Client: What surface of the target does this minibinder cover?

Consultant: A patch of helices and loops on a bacterial MmeI-like N-terminal domain-containing protein, where charged and hydrophobic side chains mingle. All structures and outcomes here come from computation, not from experiment.

Client: The target sequence is: MSLSWNEIKDRALNFSREWENESSEDAEAKSFWDAFFNIFGVSRKRVASFERKVKKIDGKDGYIDLLWKGILLVEHKSLGKNLDRAYKQAKDYFPGLKDIDLPRYILVSDFARFRLYDLEEDTQHEFTIKELYKNIKLFGFIAGYQTASFKEQDPVNRDVPKAS

The starting binder, 77 residues long, is: MPEEVRRRLESDDPAFQTLYAQAERRIEAAGNDEEGTLRFLRLVILGYSNMFPPALLRRLYEYVKAAARAEVARNRQ

Backbone model:
Amino acid sequence: MSLSWNEIKDRALNFSREWENESSEDAEAKSFWDAFFNIFGVSRKRVASFERKVKKIDGKDGYIDLLWKGILLVEHKSLGKNLDRAYKQAKDYFPGLKDIDLPRYILVSDFARFRLYDLEEDTQHEFTIKELYKNIKLFGFIAGYQTASFKEQDPVNRDVPKAS
Amino acid sequence: MPEEVRRRLESDDPAFQTLYAQAERRIEAAGNDEEGTLRFLRLVILGYSNMFPPALLRRLYEYVKAAARAEVARNRQ
């Protein structure tokens, strides 16, 4: 039913070759994320929406780059931009999200680097697009594999590989 | 209610008042769902982490967590 990890690894290597020299453009971002989900055998259109409007605390509209309701929020920046700032921006959307739409995962990226936050385990992993194939198991929640639920506040309770 | 939390609520801080109202509303709607309520409280508080000191938010979380557990216990009776 789910793709094997060997097939996911092969797709990740092909994805990284295709996209490794991408200098992010808004027009290319949607194709990038569609291809990213395809690594794991998932159609992005079936699970997630681009540019989701939310009301921010200041009353102004914000636009979430990609939202898979209840699971994953993606925020991307142009190549070389500050991923800490992307994470701060991702969190700023939460007050405007419904309970059932709040994600477990935040993924921030500048199309060359990925940083995945697990908000239940309070962990993060950062790796480059060239290293993605080594880190595919971090995205088991996309691939249809069950994710372990760990107790809150356990700093040694990590069973997913780190990229860096 | 911890003194630091009460002081901030009384200080005409609209963002903090909005946060507290979101927590209070979800607790009132908790029903028997402790796990879902606590998940919401943790995540919505995280959404304000750029606006308030971590110590204040931790004190708020401990208070609203206790209030949520009390509400769920009352609903089970």

How do they meet?

Consultant: Binder helix 3 makes most of the contacts, covering target I57, F94, P95, L102 and L119 and reaching the charged K88, K91, D92 and E120. Helix 2 adds links to target P95 and D99. This design is the first incumbent, the best so far, from which each variant is made and against which it is judged.

Client: One variant swaps Y to F at position 48 and N to H at position 50. Binder Y48 rests against target I57 and P95, while N50 hydrogen-bonds to target D92 and the K88 backbone. True or false: this favors binding.

Consultant: False; predicted binding is far worse. No reliable bound arrangement emerges, and the pair alone cannot show which swap is responsible.

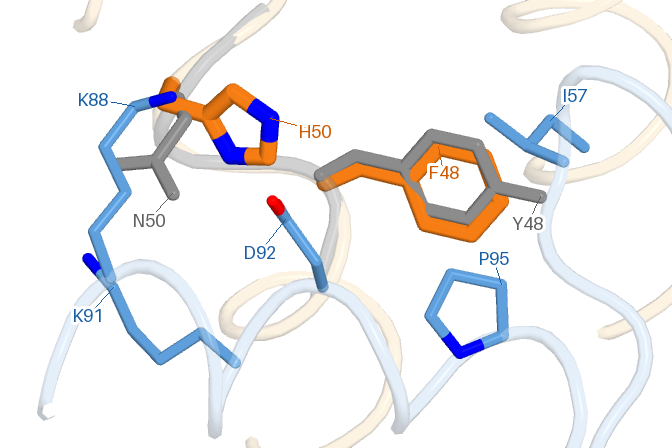
Y to F at position 48 and N to H at position 50, with old side chains gray, new ones orange, and target I57, K88, K91, D92 and P95 blue. Throughout, dashed lines are the polar contacts of just the one model drawn; a bond that most other predictions lack is treated as absent in the text.

Client: Take T to Q at position 18, where threonine grazes target I57, with N to D at position 50, the partner of target K88 and D92. Does that weaken or strengthen binding?

Consultant: It is predicted to weaken it greatly. Binder Q18 leans on target I57, and D50 forms a salt bridge with target K91 but sits near D92. Repulsion between the two acids may outweigh that bridge, though neither swap is isolated.

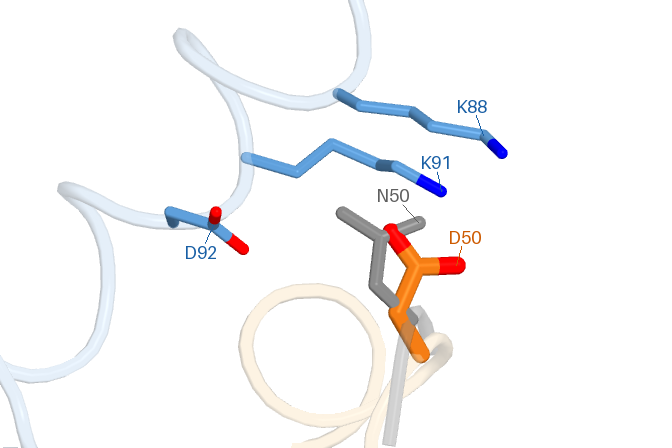
N to D at position 50, beside target K88, K91 and D92.

Client: Is R to E at position 42 with Y to N at position 48 a gain or a loss? The arginine only brushes target L119 and E120; the tyrosine covers target I57 and P95.

Consultant: Seemingly a large loss, with no dependable pose predicted. Reversing a charge and removing an aromatic ring could each contribute.

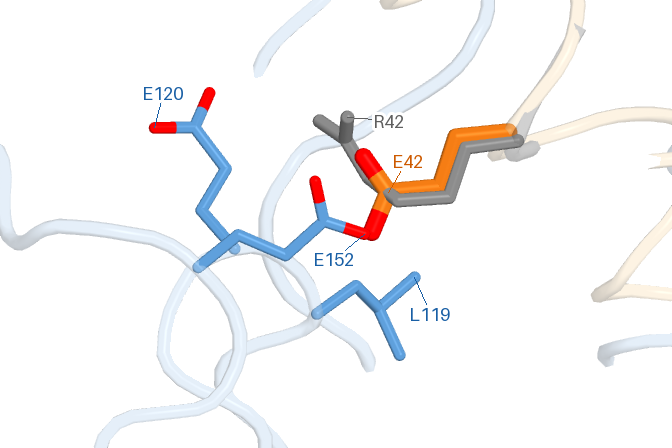
R to E at position 42, overlaid on the incumbent's pose, with target L119, E120 and E152.

Client: True or false: N to H at position 50 alone, replacing the asparagine bonded to target K88 and D92, favors binding.

Consultant: False; the prediction is far worse, and the binder's placement is uncertain. This swap suffices without any change at 48. Histidine's ring probably cannot reproduce the hydrogen-bond geometry of the compact amide.

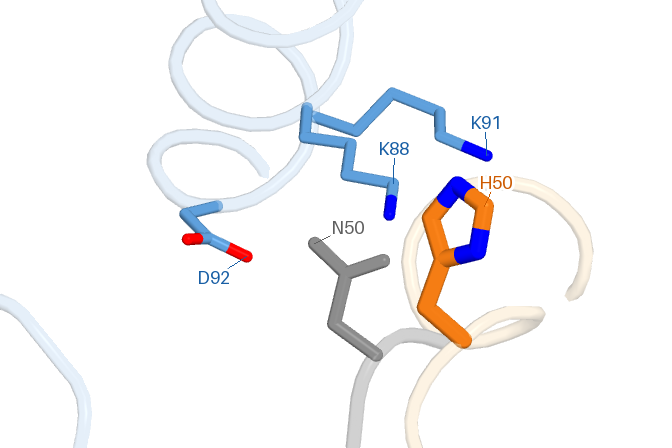
N to H at position 50, with target K88, K91 and D92.

Client: Binder L46 lies against target K91 and L119, and G47 skims target K91, D92, F94 and P95. Does L to V at position 46 with G to Y at position 47 weaken or strengthen binding?

Consultant: Modelled binding weakens sharply, leaving no trustworthy pose. Tyrosine may not fit where glycine sits, and valine may fall short of leucine's contacts.

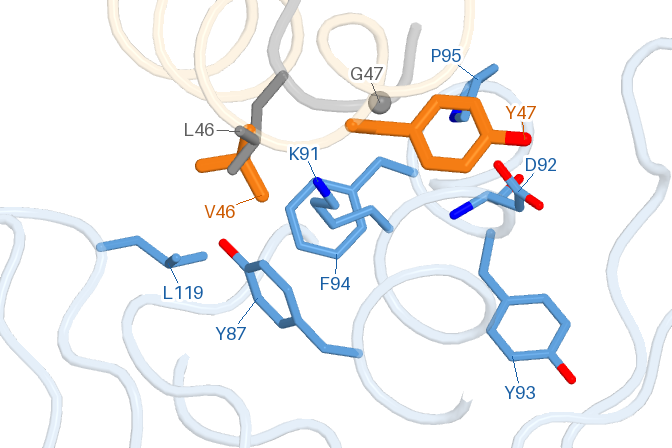
L to V at position 46 and G to Y at position 47, overlaid on the incumbent's pose, near target K91, D92, F94, P95 and L119.

Client: Gain or loss for N to Y at position 50, again replacing the link to target K88 and D92?

Consultant: A heavy predicted loss, without a convincing complex. Tyrosine can hydrogen-bond, but its hydroxyl likely reaches too far to serve the same partners.

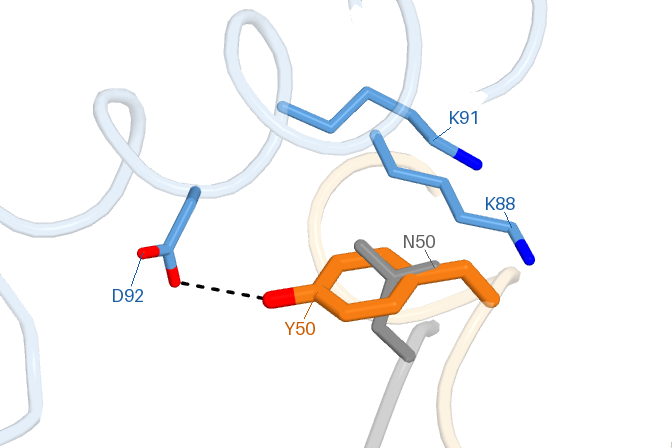
N to Y at position 50, with target K88, K91 and D92.

Client: True or false: R to E at position 42 alone, at that light contact with target L119 and E120, favors binding.

Consultant: False; computed binding is far worse, and no clear pose remains. An acid near target E120 plausibly brings repulsion, since charge acts even without close packing.

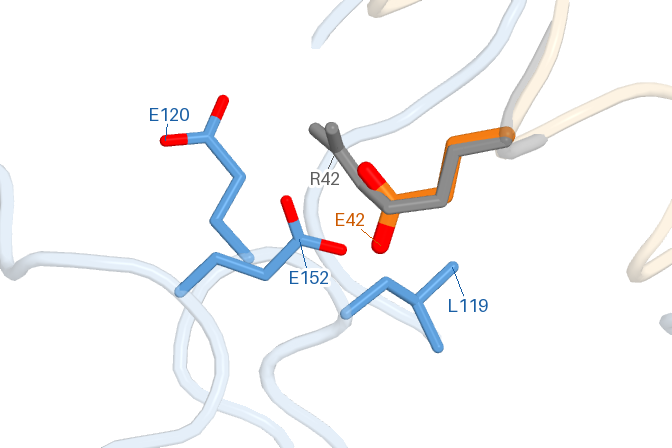
R to E at position 42, superimposed on the incumbent's pose, near target L119, E120 and E152.

Client: Does F to L at position 40 with N to R at position 50 weaken or strengthen binding? The phenylalanine touches target D99 and L102, and the asparagine holds target K88 and D92.

Consultant: It weakens greatly in the prediction. Binder R50 touches target K88 and forms a salt bridge with D92, but lacks the bond to the K88 backbone. Binder L40 keeps only target D99, and Q22 loses its bond to the target P95 backbone. Position 50 is the likelier cause, given its other variants.

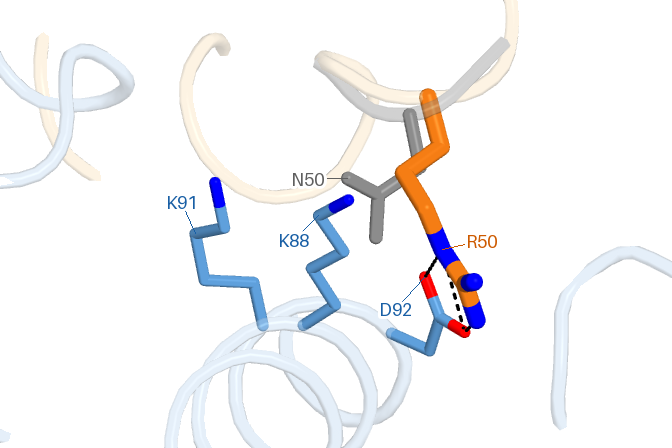
N to R at position 50, with target K88, K91 and D92.

Client: Binder R26 forms a salt bridge with target D99. Is R to A at position 26 a gain or a loss when paired with F to L at position 40, whose ring meets target D99 and L102?

Consultant: Seemingly a wash in predicted binding, so the incumbent stays. Binder A26 makes no lasting contact, and L40 touches only target D99. Bonds to the target P95 and L102 backbones go, as does contact with F94, while new packing against I57 and E120 may compensate. Neither original side chain looks essential.

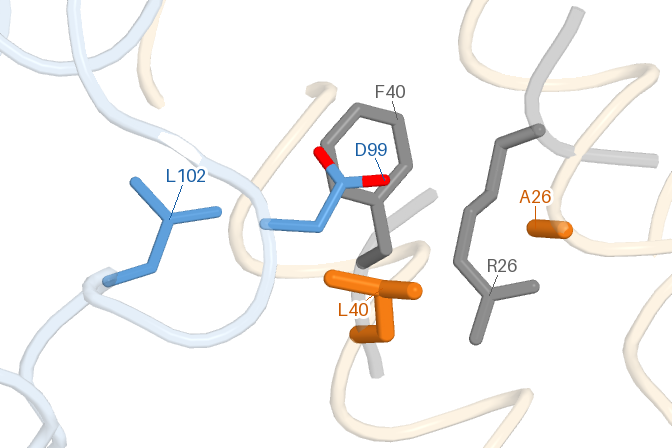
R to A at position 26 and F to L at position 40, with target D99 and L102.

Client: True or false: V to R at position 44, where valine scarcely reaches target P95, favors binding.

Consultant: True, by prediction, and this variant becomes the incumbent. Binder R44 hydrogen-bonds to the backbones of target F94 and L97, forms a salt bridge with D99 and lies against L102. Arginine's reach and positively charged tip probably suit this cluster of carbonyls and an acid. Elsewhere, packing against target I57 and E120 appears, while binder R39 and F40 let go of target L102, and L43 of target F94.

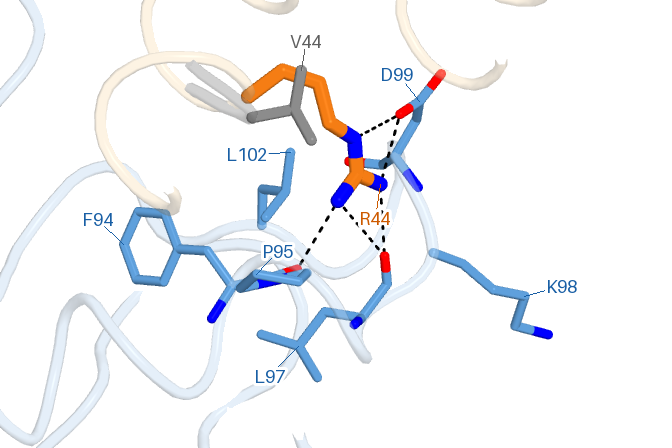
V to R at position 44, among target F94, P95, L97, K98, D99 and L102.

Client: Does G to E at position 47 weaken or strengthen binding? That glycine lightly touches target K91, D92, F94 and P95.

Consultant: Expected binding weakens severely, with no credible pose. As with tyrosine, there is probably too little room, even for an acid near a lysine.

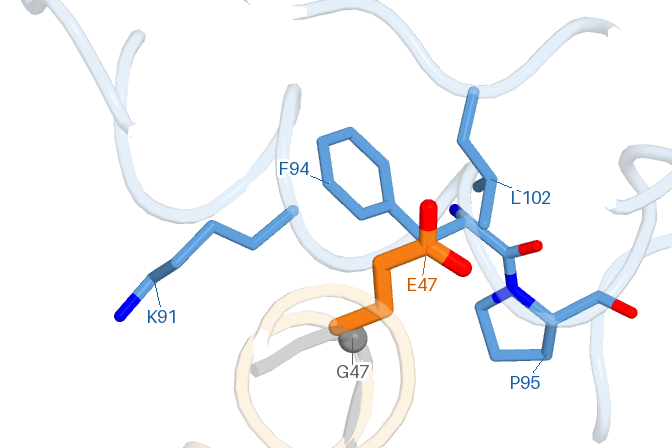
G to E at position 47, overlaid on the incumbent's pose, with target K91, F94, P95 and L102.

Client: Binder T18 now rests on target I57. Is T to W at position 18 a gain or a loss?

Consultant: Seemingly a large loss in modelled binding. Tryptophan still touches target I57, so the contacts do not explain it.

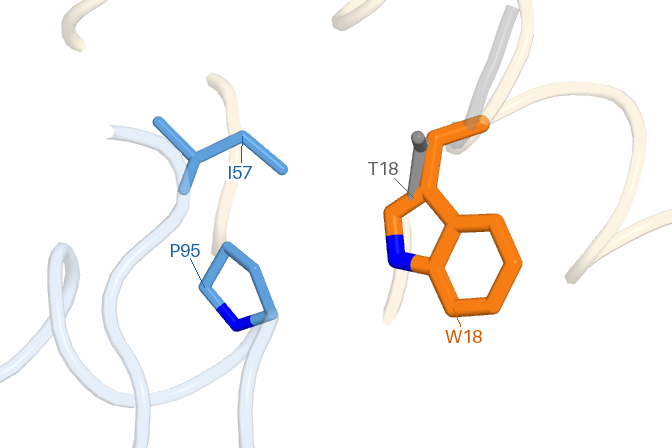
T to W at position 18, with target I57 and P95.

Client: True or false: R to I at position 44, replacing the arginine that engages target F94, L97, D99 and L102, favors binding.

Consultant: False; it is predicted to bind worse. Isoleucine merely touches target D99, and binder Q22 loses its bond to target P95. Like valine, it offers no charge or side-chain hydrogen bonds, which likely explains arginine's advantage.

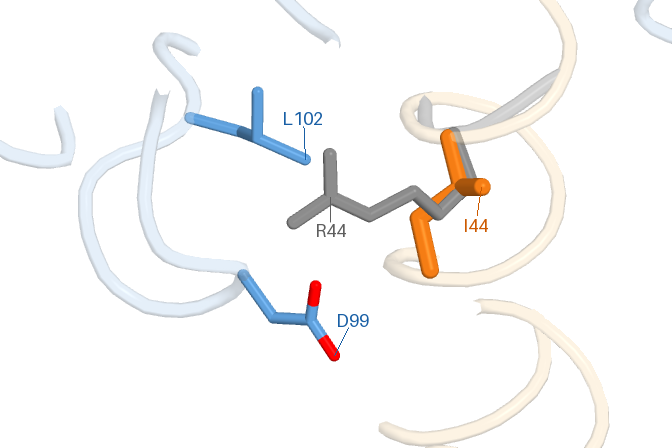
R to I at position 44, with the old binder overlaid on the new pose, beside target D99 and L102.

Client: Binder Q22 bonds to the target P95 backbone, and F40 touches target D99. Does Q to Y at position 22 with F to N at position 40 weaken or strengthen binding?

Consultant: The prediction is much weaker. Both new residues touch target D99, and the tyrosine hydrogen-bonds to it. Binder R44 picks up the target P95 backbone, while T18 leaves target I57. Tyrosine may displace helix 2, or position 40 may need a nonpolar residue; the effects cannot be separated.

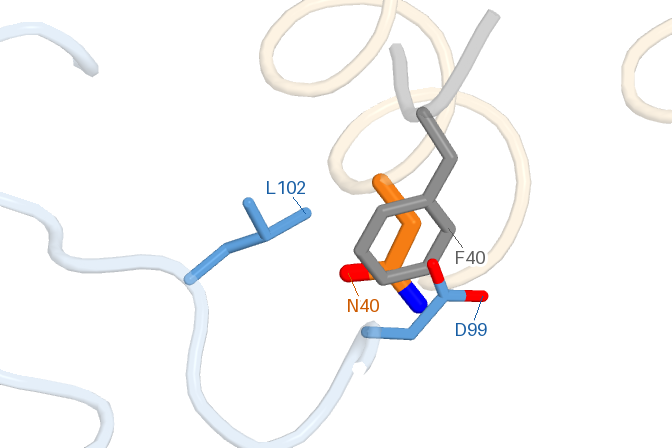
F to N at position 40, with target D99 and L102.

Client: Gain or loss for T to Q at position 18 with F to V at position 40? The old residues touch target I57 and D99, respectively.

Consultant: Seemingly a gain in predicted binding, making this the incumbent. Both keep their partners, and binder R26 loses its salt bridge to target D99, so the contacts offer no clear explanation. Neither swap earns sole credit, though Q18's presence here suggests D50 caused the earlier drop.

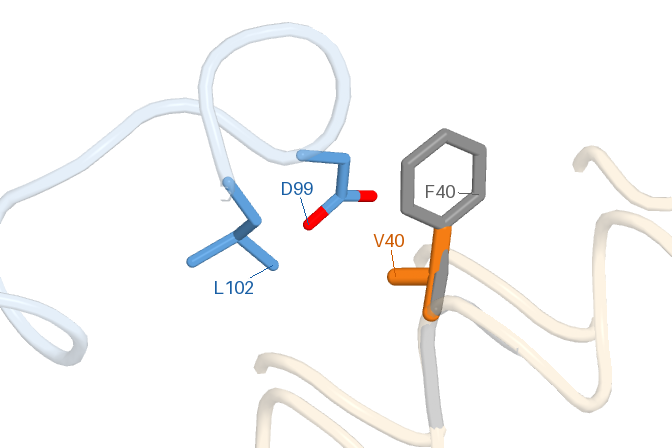
F to V at position 40, with the old binder overlaid on the new pose, beside target D99 and L102.

Client: Which design ranks best overall?

Consultant: The one carrying Q18, V40 and R44, with a confidently modelled interface and far better predicted binding than the start. Its sequence is: MPEEVRRRLESDDPAFQQLYAQAERRIEAAGNDEEGTLRVLRLRILGYSNMFPPALLRRLYEYVKAAARAEVARNRQ

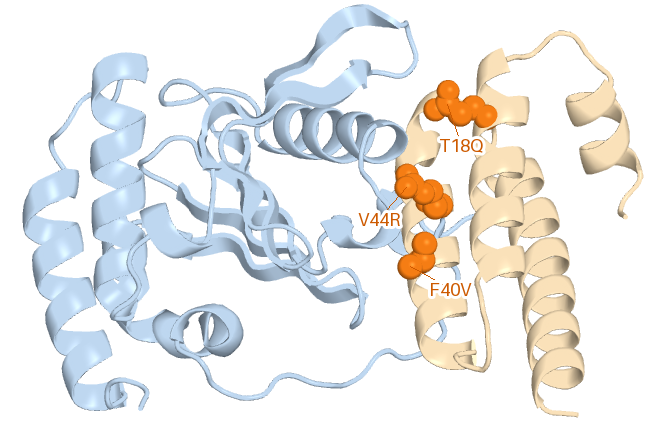
The whole final complex, with the target pale blue, the binder pale orange and side chains differing from the start as orange spheres.

Client: What does this target want from a binder?

Consultant: The predictions favor arginine at binder position 44, for target D99 and the F94 and L97 backbones, and asparagine at 50, for target K88 and D92. They also favor keeping glycine at 47 and arginine at 42, and pairing glutamine at 18 with valine at 40.

The best design retains hydrophobic binder L43, L46, Y48 and M51 over target L102, L119, P95 and I57. Binder Q22, R39 and S49 make polar links to target P95, E120 and K91. None of these retained residues is varied alone.

The predictions argue against rings or charges at 50, large side chains at 47, glutamate at 42, tryptophan at 18 and branched hydrophobic residues at 44.